Biochemist: The site has a loop asparagine just past the end of a helix, its amide able to both give and take hydrogen bonds. The target is a P-II family nitrogen regulator from Desulfovibrionales: MPDSGYSLVVAIVNYGHSETVVDIAEKLGSSGGTVFFGRGSSHRTKVSILGVPVEPQKELVYIVVKRSKSSALIQKITEACNLNDPKGGLAFSLPLDEVAGLNEPD

The binder is a nanobody, starting as: QVQLVESGGGLVQAGGSLRLSCAASGFTFSDVLVYWYRQAPGKEREWVAAIYTRTGRTRYADSVKGRFTISRDNAKNTVYLQMNSLKPEDTAVYYCNVIRLDDNADVNNYWGQGTQVTVSA

Modelled complex:
């Protein structure tokens, strides 16, 4: 199977941290990556990712990065967003087989 | 050189009010994420309120919505937590937590020493 050499990093973080996650990603050279914002805003919505509840006050960020940078990005997100605290959130990466639409010079 | 000092804790009867302060030195509250956390004896630390100073957005845990208000005083480089309609279950050590990102993508995650809040029945 082809390997794009990129990973998708997903961060599920408490309020305000989505801007911090984007800032970290940009400083690590993800200038052409795609960042999506998701925000839990409904008291009636129960959503879980990998068995971790996404509470209404969580924000969801998707970042496409070179695979070599995914570990560093997750480490900085963990530190900045207090992910090791109870209900602090979650960050993980997925390898991407194919990617199109990137304008990221190396 | 960077310091966060919480103050304003104390003993109060149920239904009362307290205002906590988190005063910073060594940087300004112009582009930081500020949380108030609390930890009761034998329980896990939990966040209660947040403000992102760049946008002014605030958030509250469900357990404190409508009772607590987070705010900032630019002149004093201080963030406040106004706690109204206090309940015995609000008894905890309250901590100020500030997240600041420098120009090199280094994360600065600062914690204060905590201030005790005790709410008697």
């Amino acid at each position: 199977m082809p390997d794009s050499g990129y990973s998708l990093v997903v961060a599920i973080v408490n309020y305000g941290h989505s801007e911090t996650v984007v800032d970290i990603a940009e400083k690590l050279g993800s200038s052409g990556g795609t960042v999506f914002f998701g925000r839990g805003s409904s008291h009636r919505t129960k959503v879980s990712i990998l068995g971790v509840p996404v509470e209404p006050q969580k924000e969801l960020v998707y970042i496409v990065v070179k695979r070599s940078k995914s570990s560093a990005l997750i480490q900085k997100i963990t530190e900045a967003c207090n992910l090791n605290d109870p209900k602090g959130g979650l960050a993980f990466s997925l390898p991407l087989d194919e990617v199109a639409g990137l304008n990221e010079p190396d | 050189q960077v310091q966060l000092v919480e103050s304003g804790g104390g003993l109060v009867q149920a239904g009362g009010s307290l205002r906590l302060s988190c005063a910073a030195s060594g940087f300004t509250f112009s582009d930081v994420l500020v949380y108030w956390y609390r930890q009761a004896p034998g329980k896990e630390r939990e966040w209660v309120a947040a403000i992102y100073t760049r946008t002014g957005r605030t958030r509250y845990a469900d357990s404190v919505k409508g009772r607590f208000t987070i705010s900032r005083d630019n002149a004093k480089n201080t963030v406040y937590l106004q706690m109204n309609s206090l309940k015995p279950e609000d008894t905890a050590v309250y901590y100020c937590n500030v997240i600041r990102l420098d120009d090199n993508a280094d994360v600065n995650n600062y914690w204060g020493q905590g201030t005790q809040v005790t709410v008697s029945a």

Numbering runs sequentially along each chain. How do they meet?

Structural biologist: That asparagine is the target's N82, which hydrogen-bonds to the binder's Y37, N97 and N109. CDR3 also lies across the target's helices, around I24, K27, K76 and A80. All the structures and outcomes here are computed, so they predict binding without measuring it.

Biochemist: What does L101I do in CDR3?

Structural biologist: It is expected to help. Leucine rests against the target's D23, I24 and K27. Isoleucine keeps I24 and K27 and adds a backbone hydrogen bond to K27, while the binder's W47 picks up the target's N14. Branching nearer the backbone may settle the loop. This mutant becomes the running best.

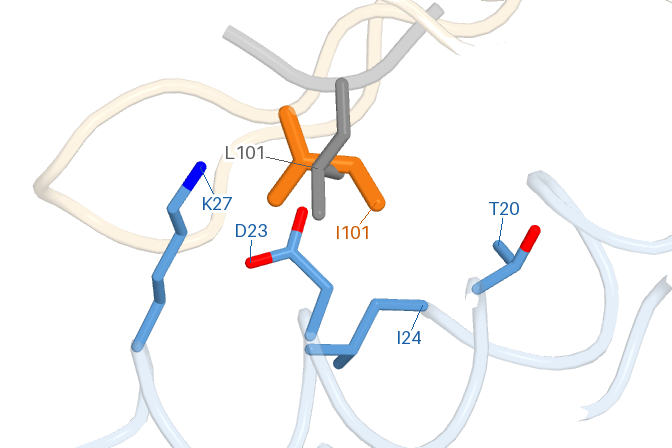
L101I near the target's D23, I24 and K27, with the old side chain gray, the new one orange and target residues blue. Throughout, dashed lines are the polar contacts of just the one model drawn; the text follows the consensus of the predictions, so the two can differ.

Biochemist: And D106N, in the same loop?

Structural biologist: Expect little change. Aspartate forms a salt bridge with the target's K76, which neutral asparagine only grazes. The charge pair seems to contribute little. D106 stays.

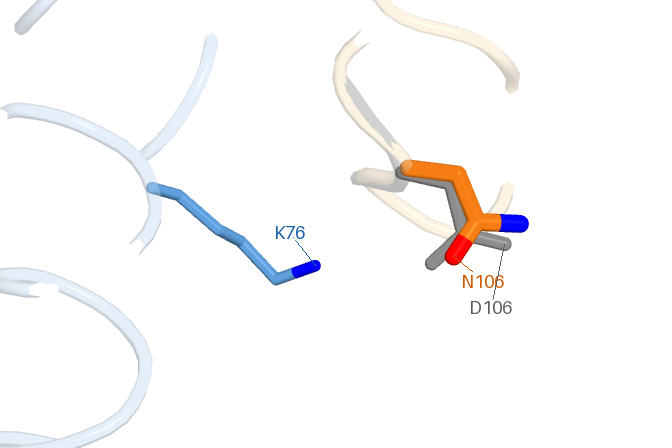
D106N beside the target's K76.

Biochemist: What about its neighbour, with A105Q?

Structural biologist: That is expected to hurt badly. Alanine nestles among the target's K27, L28 and K76, its backbone hydrogen-bonded to K76. With glutamine, no reliable binding arrangement emerges. I infer that there is room for a methyl group but not a long polar side chain.

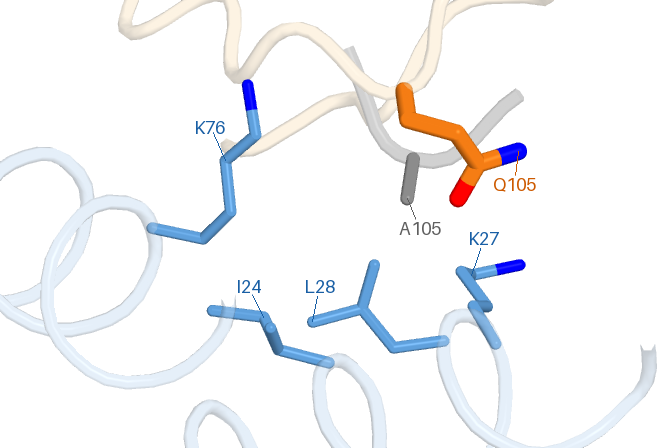
A105Q among the target's I24, K27, L28 and K76.

Biochemist: How do I99S and V107I fare together in CDR3?

Structural biologist: The pair is expected to hurt severely. I99 sits against the target's A80, and V107 against K76, E79 and A80, but the mutant has no convincing placement. Serine may leave a nonpolar surface uncovered, or isoleucine may crowd the helix; I can't separate the two.

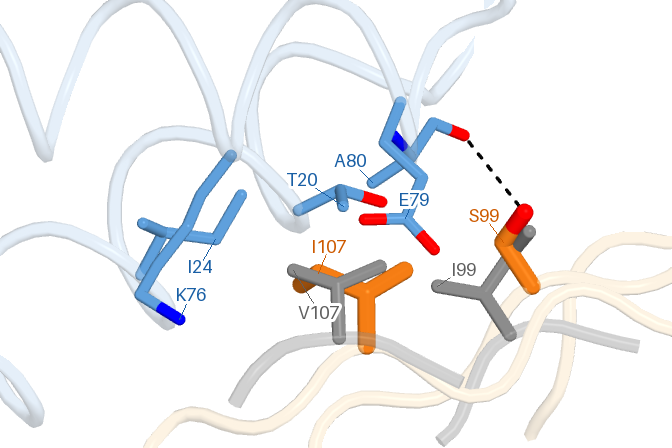
I99S and V107I near the target's I24, K76, E79 and A80.

Biochemist: What happens with N108Y?

Structural biologist: This one is expected to help. Neither asparagine nor tyrosine at this CDR3 position touches the target consistently, so the contacts don't explain the gain. Y108 joins I101 in the running best.

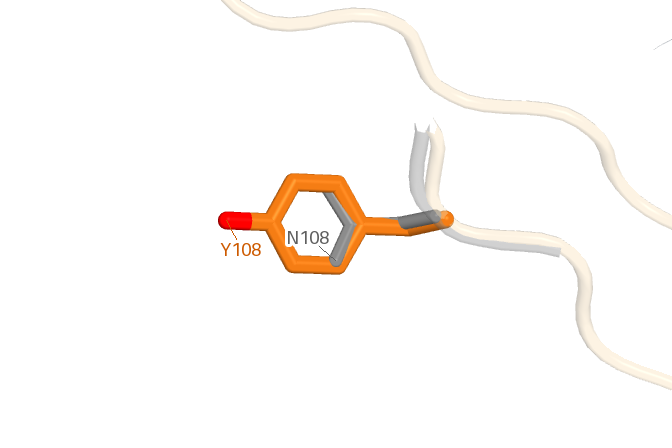
N108Y, with no target residue close enough to draw.

Biochemist: And N109M, next door?

Structural biologist: It is expected to hurt. Asparagine hydrogen-bonds to the target's N82 and the backbone of E79, whereas methionine just leans on A80. The binder's Y35 and Y37 also lose their hydrogen bonds to the target's H17 and N82, while its D31 and L33 find new contacts. The binder seems to shift without that amide, so N109 stays.

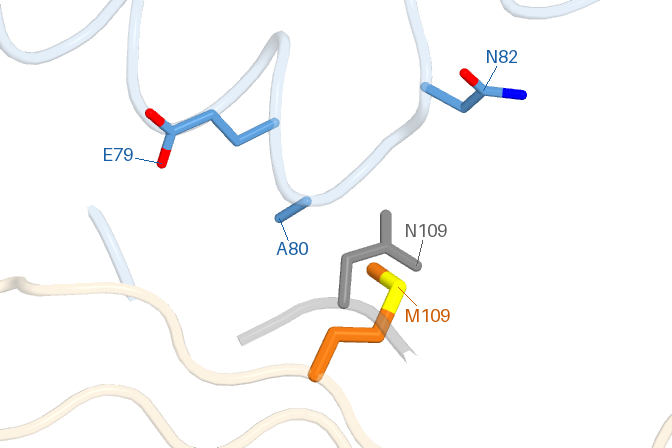
N109M near the target's E79, A80 and N82.

Biochemist: What if I101L is combined with A105E?

Structural biologist: Together they are expected to hurt a great deal. Before, I101 touches the target's I24 and bonds to K27 through its backbone, while A105 fits against K27, L28 and K76. Afterwards, the complex can't be placed with confidence. Nearby lysines might seem to suit glutamate, but it is about as bulky as glutamine. Crowding is plausible, though the return to leucine may share the blame.

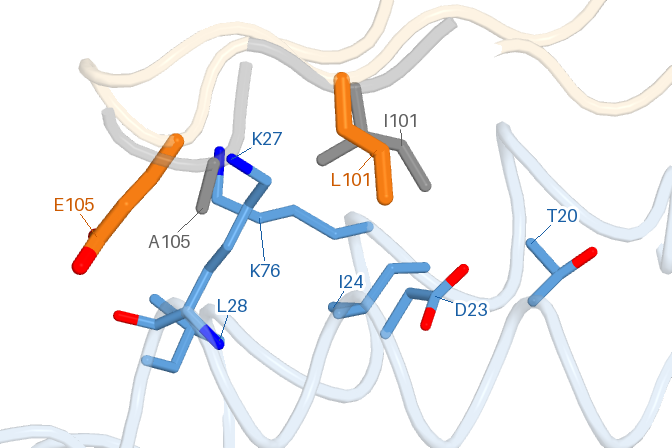
I101L and A105E near the target's I24, K27, L28 and K76.

Biochemist: What does N97V do at the base of CDR3?

Structural biologist: It is expected to hurt sharply. Asparagine hydrogen-bonds to the target's N82, which valine's side chain cannot do, and the mutant yields no dependable pose. That polar pairing may help locate the binder.

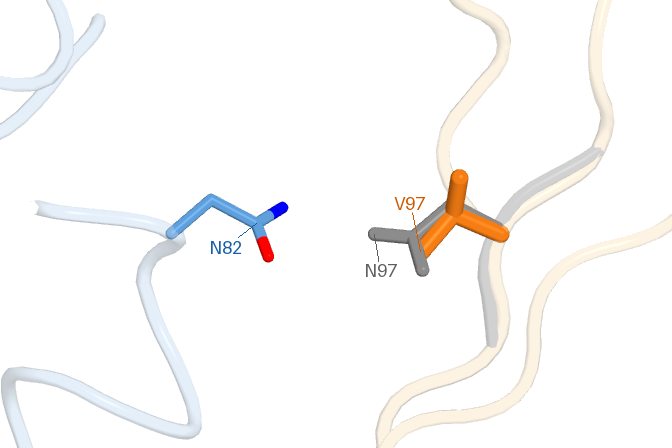
N97V laid onto the earlier design's pose, beside the target's N82.

Biochemist: How about I101M?

Structural biologist: Methionine is expected to hurt. It lies against the target's D23 and I24 but gives up isoleucine's backbone bond to K27. The target's H17 also loses its hydrogen bond to the binder's Y35 and gains contact with W47. Leucine lacked the K27 bond too, suggesting that isoleucine's shape matters beyond being hydrophobic. I101 stays.

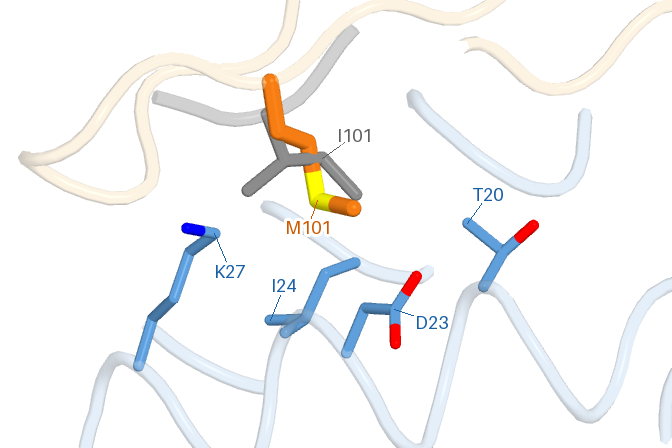
I101M near the target's D23, I24 and K27.

Biochemist: And N97D?

Structural biologist: That is expected to hurt heavily. Aspartate has nearly asparagine's shape, yet keeps no stable contact with the target. The binder's Y37 loses the target's N82 as well, and the surroundings rearrange as they did with N109M. Like valine, aspartate has no side-chain hydrogen bond donor, and its charge may be unwelcome.

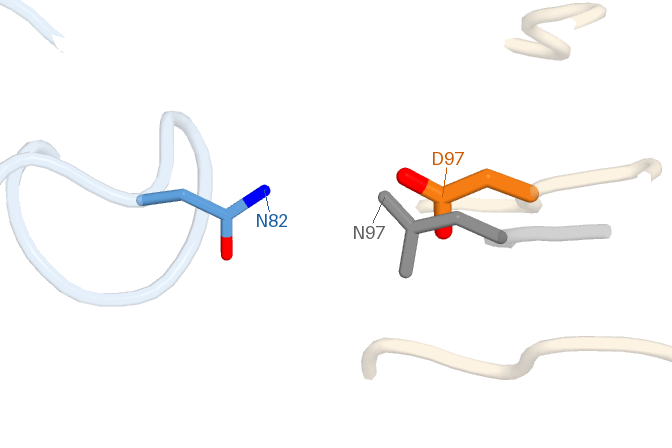
N97D beside the target's N82.

Biochemist: What about R57Q, in CDR2?

Structural biologist: It is expected to make no real difference. The arginine forms a salt bridge with the target's E19, which glutamine scarcely reaches, and the binder's Y35 loses its bond to the target's H17. Neither interaction appears essential. R57 stays.

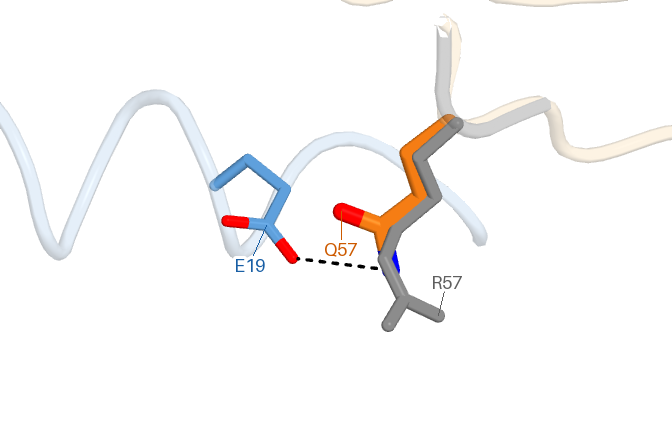
R57Q beside the target's E19.

Biochemist: What does I99R do?

Structural biologist: Arginine is expected to hurt greatly. Isoleucine covers the target's A80, and with arginine no credible complex is found. A long, charged side chain probably suits that nonpolar spot poorly. This fits the earlier result with serine, although that mutant also carried V107I.

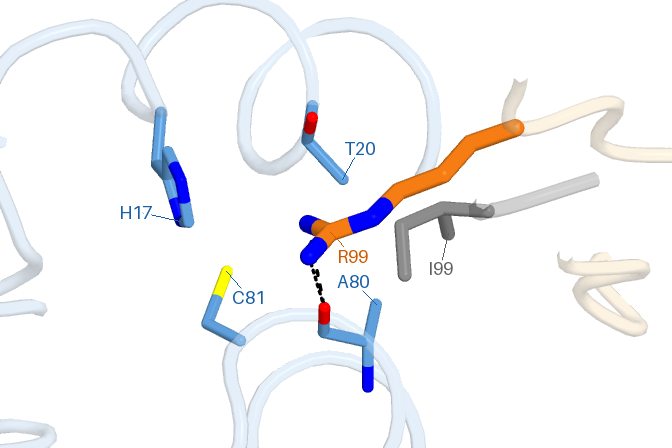
I99R near the target's H17, T20, A80 and C81.

Biochemist: How do L33F in CDR1 and R54S in CDR2 fare together?

Structural biologist: They are expected to help. Leucine touches the target's T20, while phenylalanine spreads across E19, T20 and D23. Position 54 makes no lasting contact either way. Elsewhere, the binder's W47, D62 and V107 gain contacts with the target's H17, Q57 and I24, respectively, and Y35 loses its bond to H17. The ring's wider coverage is a plausible cause, but neither mutation is assessed alone. Both enter the running best.

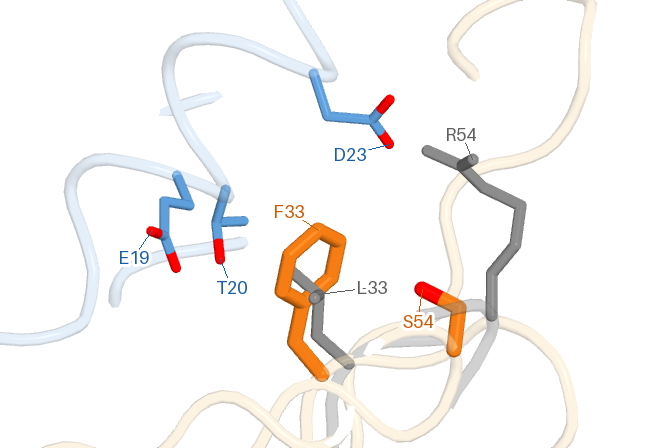
L33F and R54S, with the target's E19, T20 and D23.

Biochemist: And N97S?

Structural biologist: Serine is expected to hurt a lot. The bond to the target's N82 disappears, and no consistent contact replaces it. Serine can donate a hydrogen bond but is shorter. Taken with valine and aspartate, this suggests that the position needs both asparagine's reach and its neutral amide.

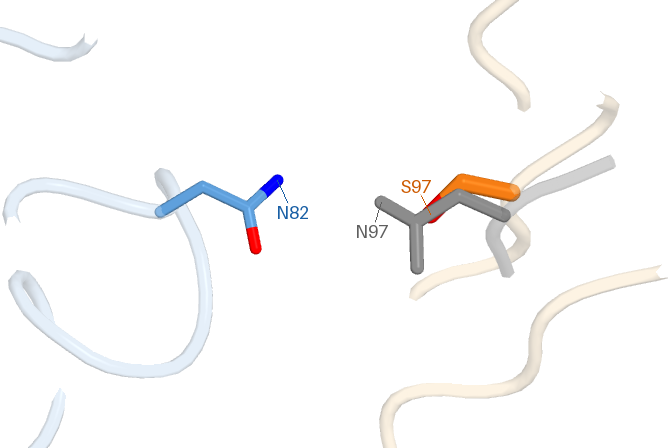
N97S beside the target's N82.

Biochemist: What happens with Y35F, in CDR1?

Structural biologist: The expected effect is essentially neutral. Tyrosine rests on the target's H17 and now hydrogen-bonds to T20. Phenylalanine keeps only the H17 contact, so the hydroxyl seems dispensable. Y35 stays.

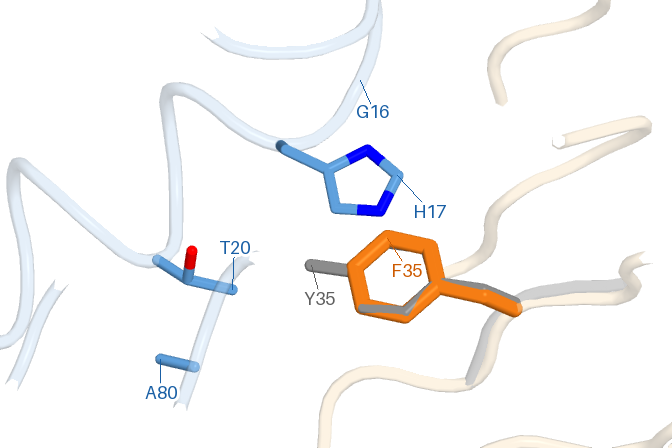
Y35F near the target's H17 and T20.

Biochemist: And R59W, in CDR2?

Structural biologist: Expected binding stays about level. Arginine lies against the target's Y15 and G16, with a hydrogen bond to Y15 and a salt bridge to E19. Tryptophan trades those polar bonds for packing across the same residues, and the binder's R57 stops packing against E19. The broad ring may make up for what is lost. R59 stays.

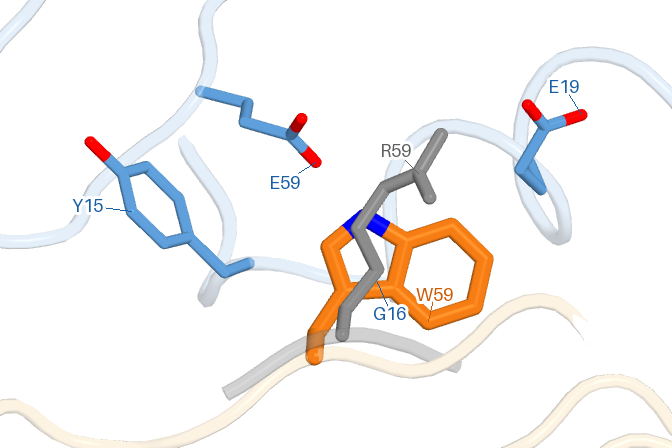
R59W near the target's Y15, G16 and E19.

Biochemist: Which design comes out best overall?

Structural biologist: The one carrying L33F, R54S, L101I and N108Y. It is predicted to bind far better than the starting nanobody, with moderate confidence in the modelled interface. Its sequence is: QVQLVESGGGLVQAGGSLRLSCAASGFTFSDVFVYWYRQAPGKEREWVAAIYTSTGRTRYADSVKGRFTISRDNAKNTVYLQMNSLKPEDTAVYYCNVIRIDDNADVYNYWGQGTQVTVSA

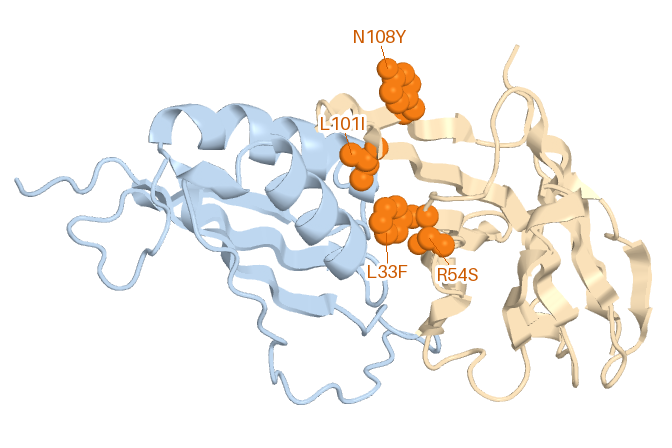
The final complex, with the target pale blue, the binder pale orange and side chains that differ from the start as orange spheres.

Biochemist: So what does this target want from a binder?

Structural biologist: The predictions favor neutral amides facing the target's N82, from the binder's N97 above all and from N109, with Y37 alongside. Over the helices they favor a close nonpolar fit from CDR3: I99 on the target's A80, V107 beside it, I101 by I24 and K27, and a small alanine at 105 among K27, L28 and K76. Phenylalanine at 33 is favored in company with S54, and tyrosine at 108 for reasons the contacts don't reveal.

The binder's salt bridges from positions 57, 59 and 106 look individually replaceable, as does the hydroxyl of Y35. The predictions argue against replacing either asparagine, trading I101 for leucine or methionine, and putting long polar or charged side chains at 99 or 105.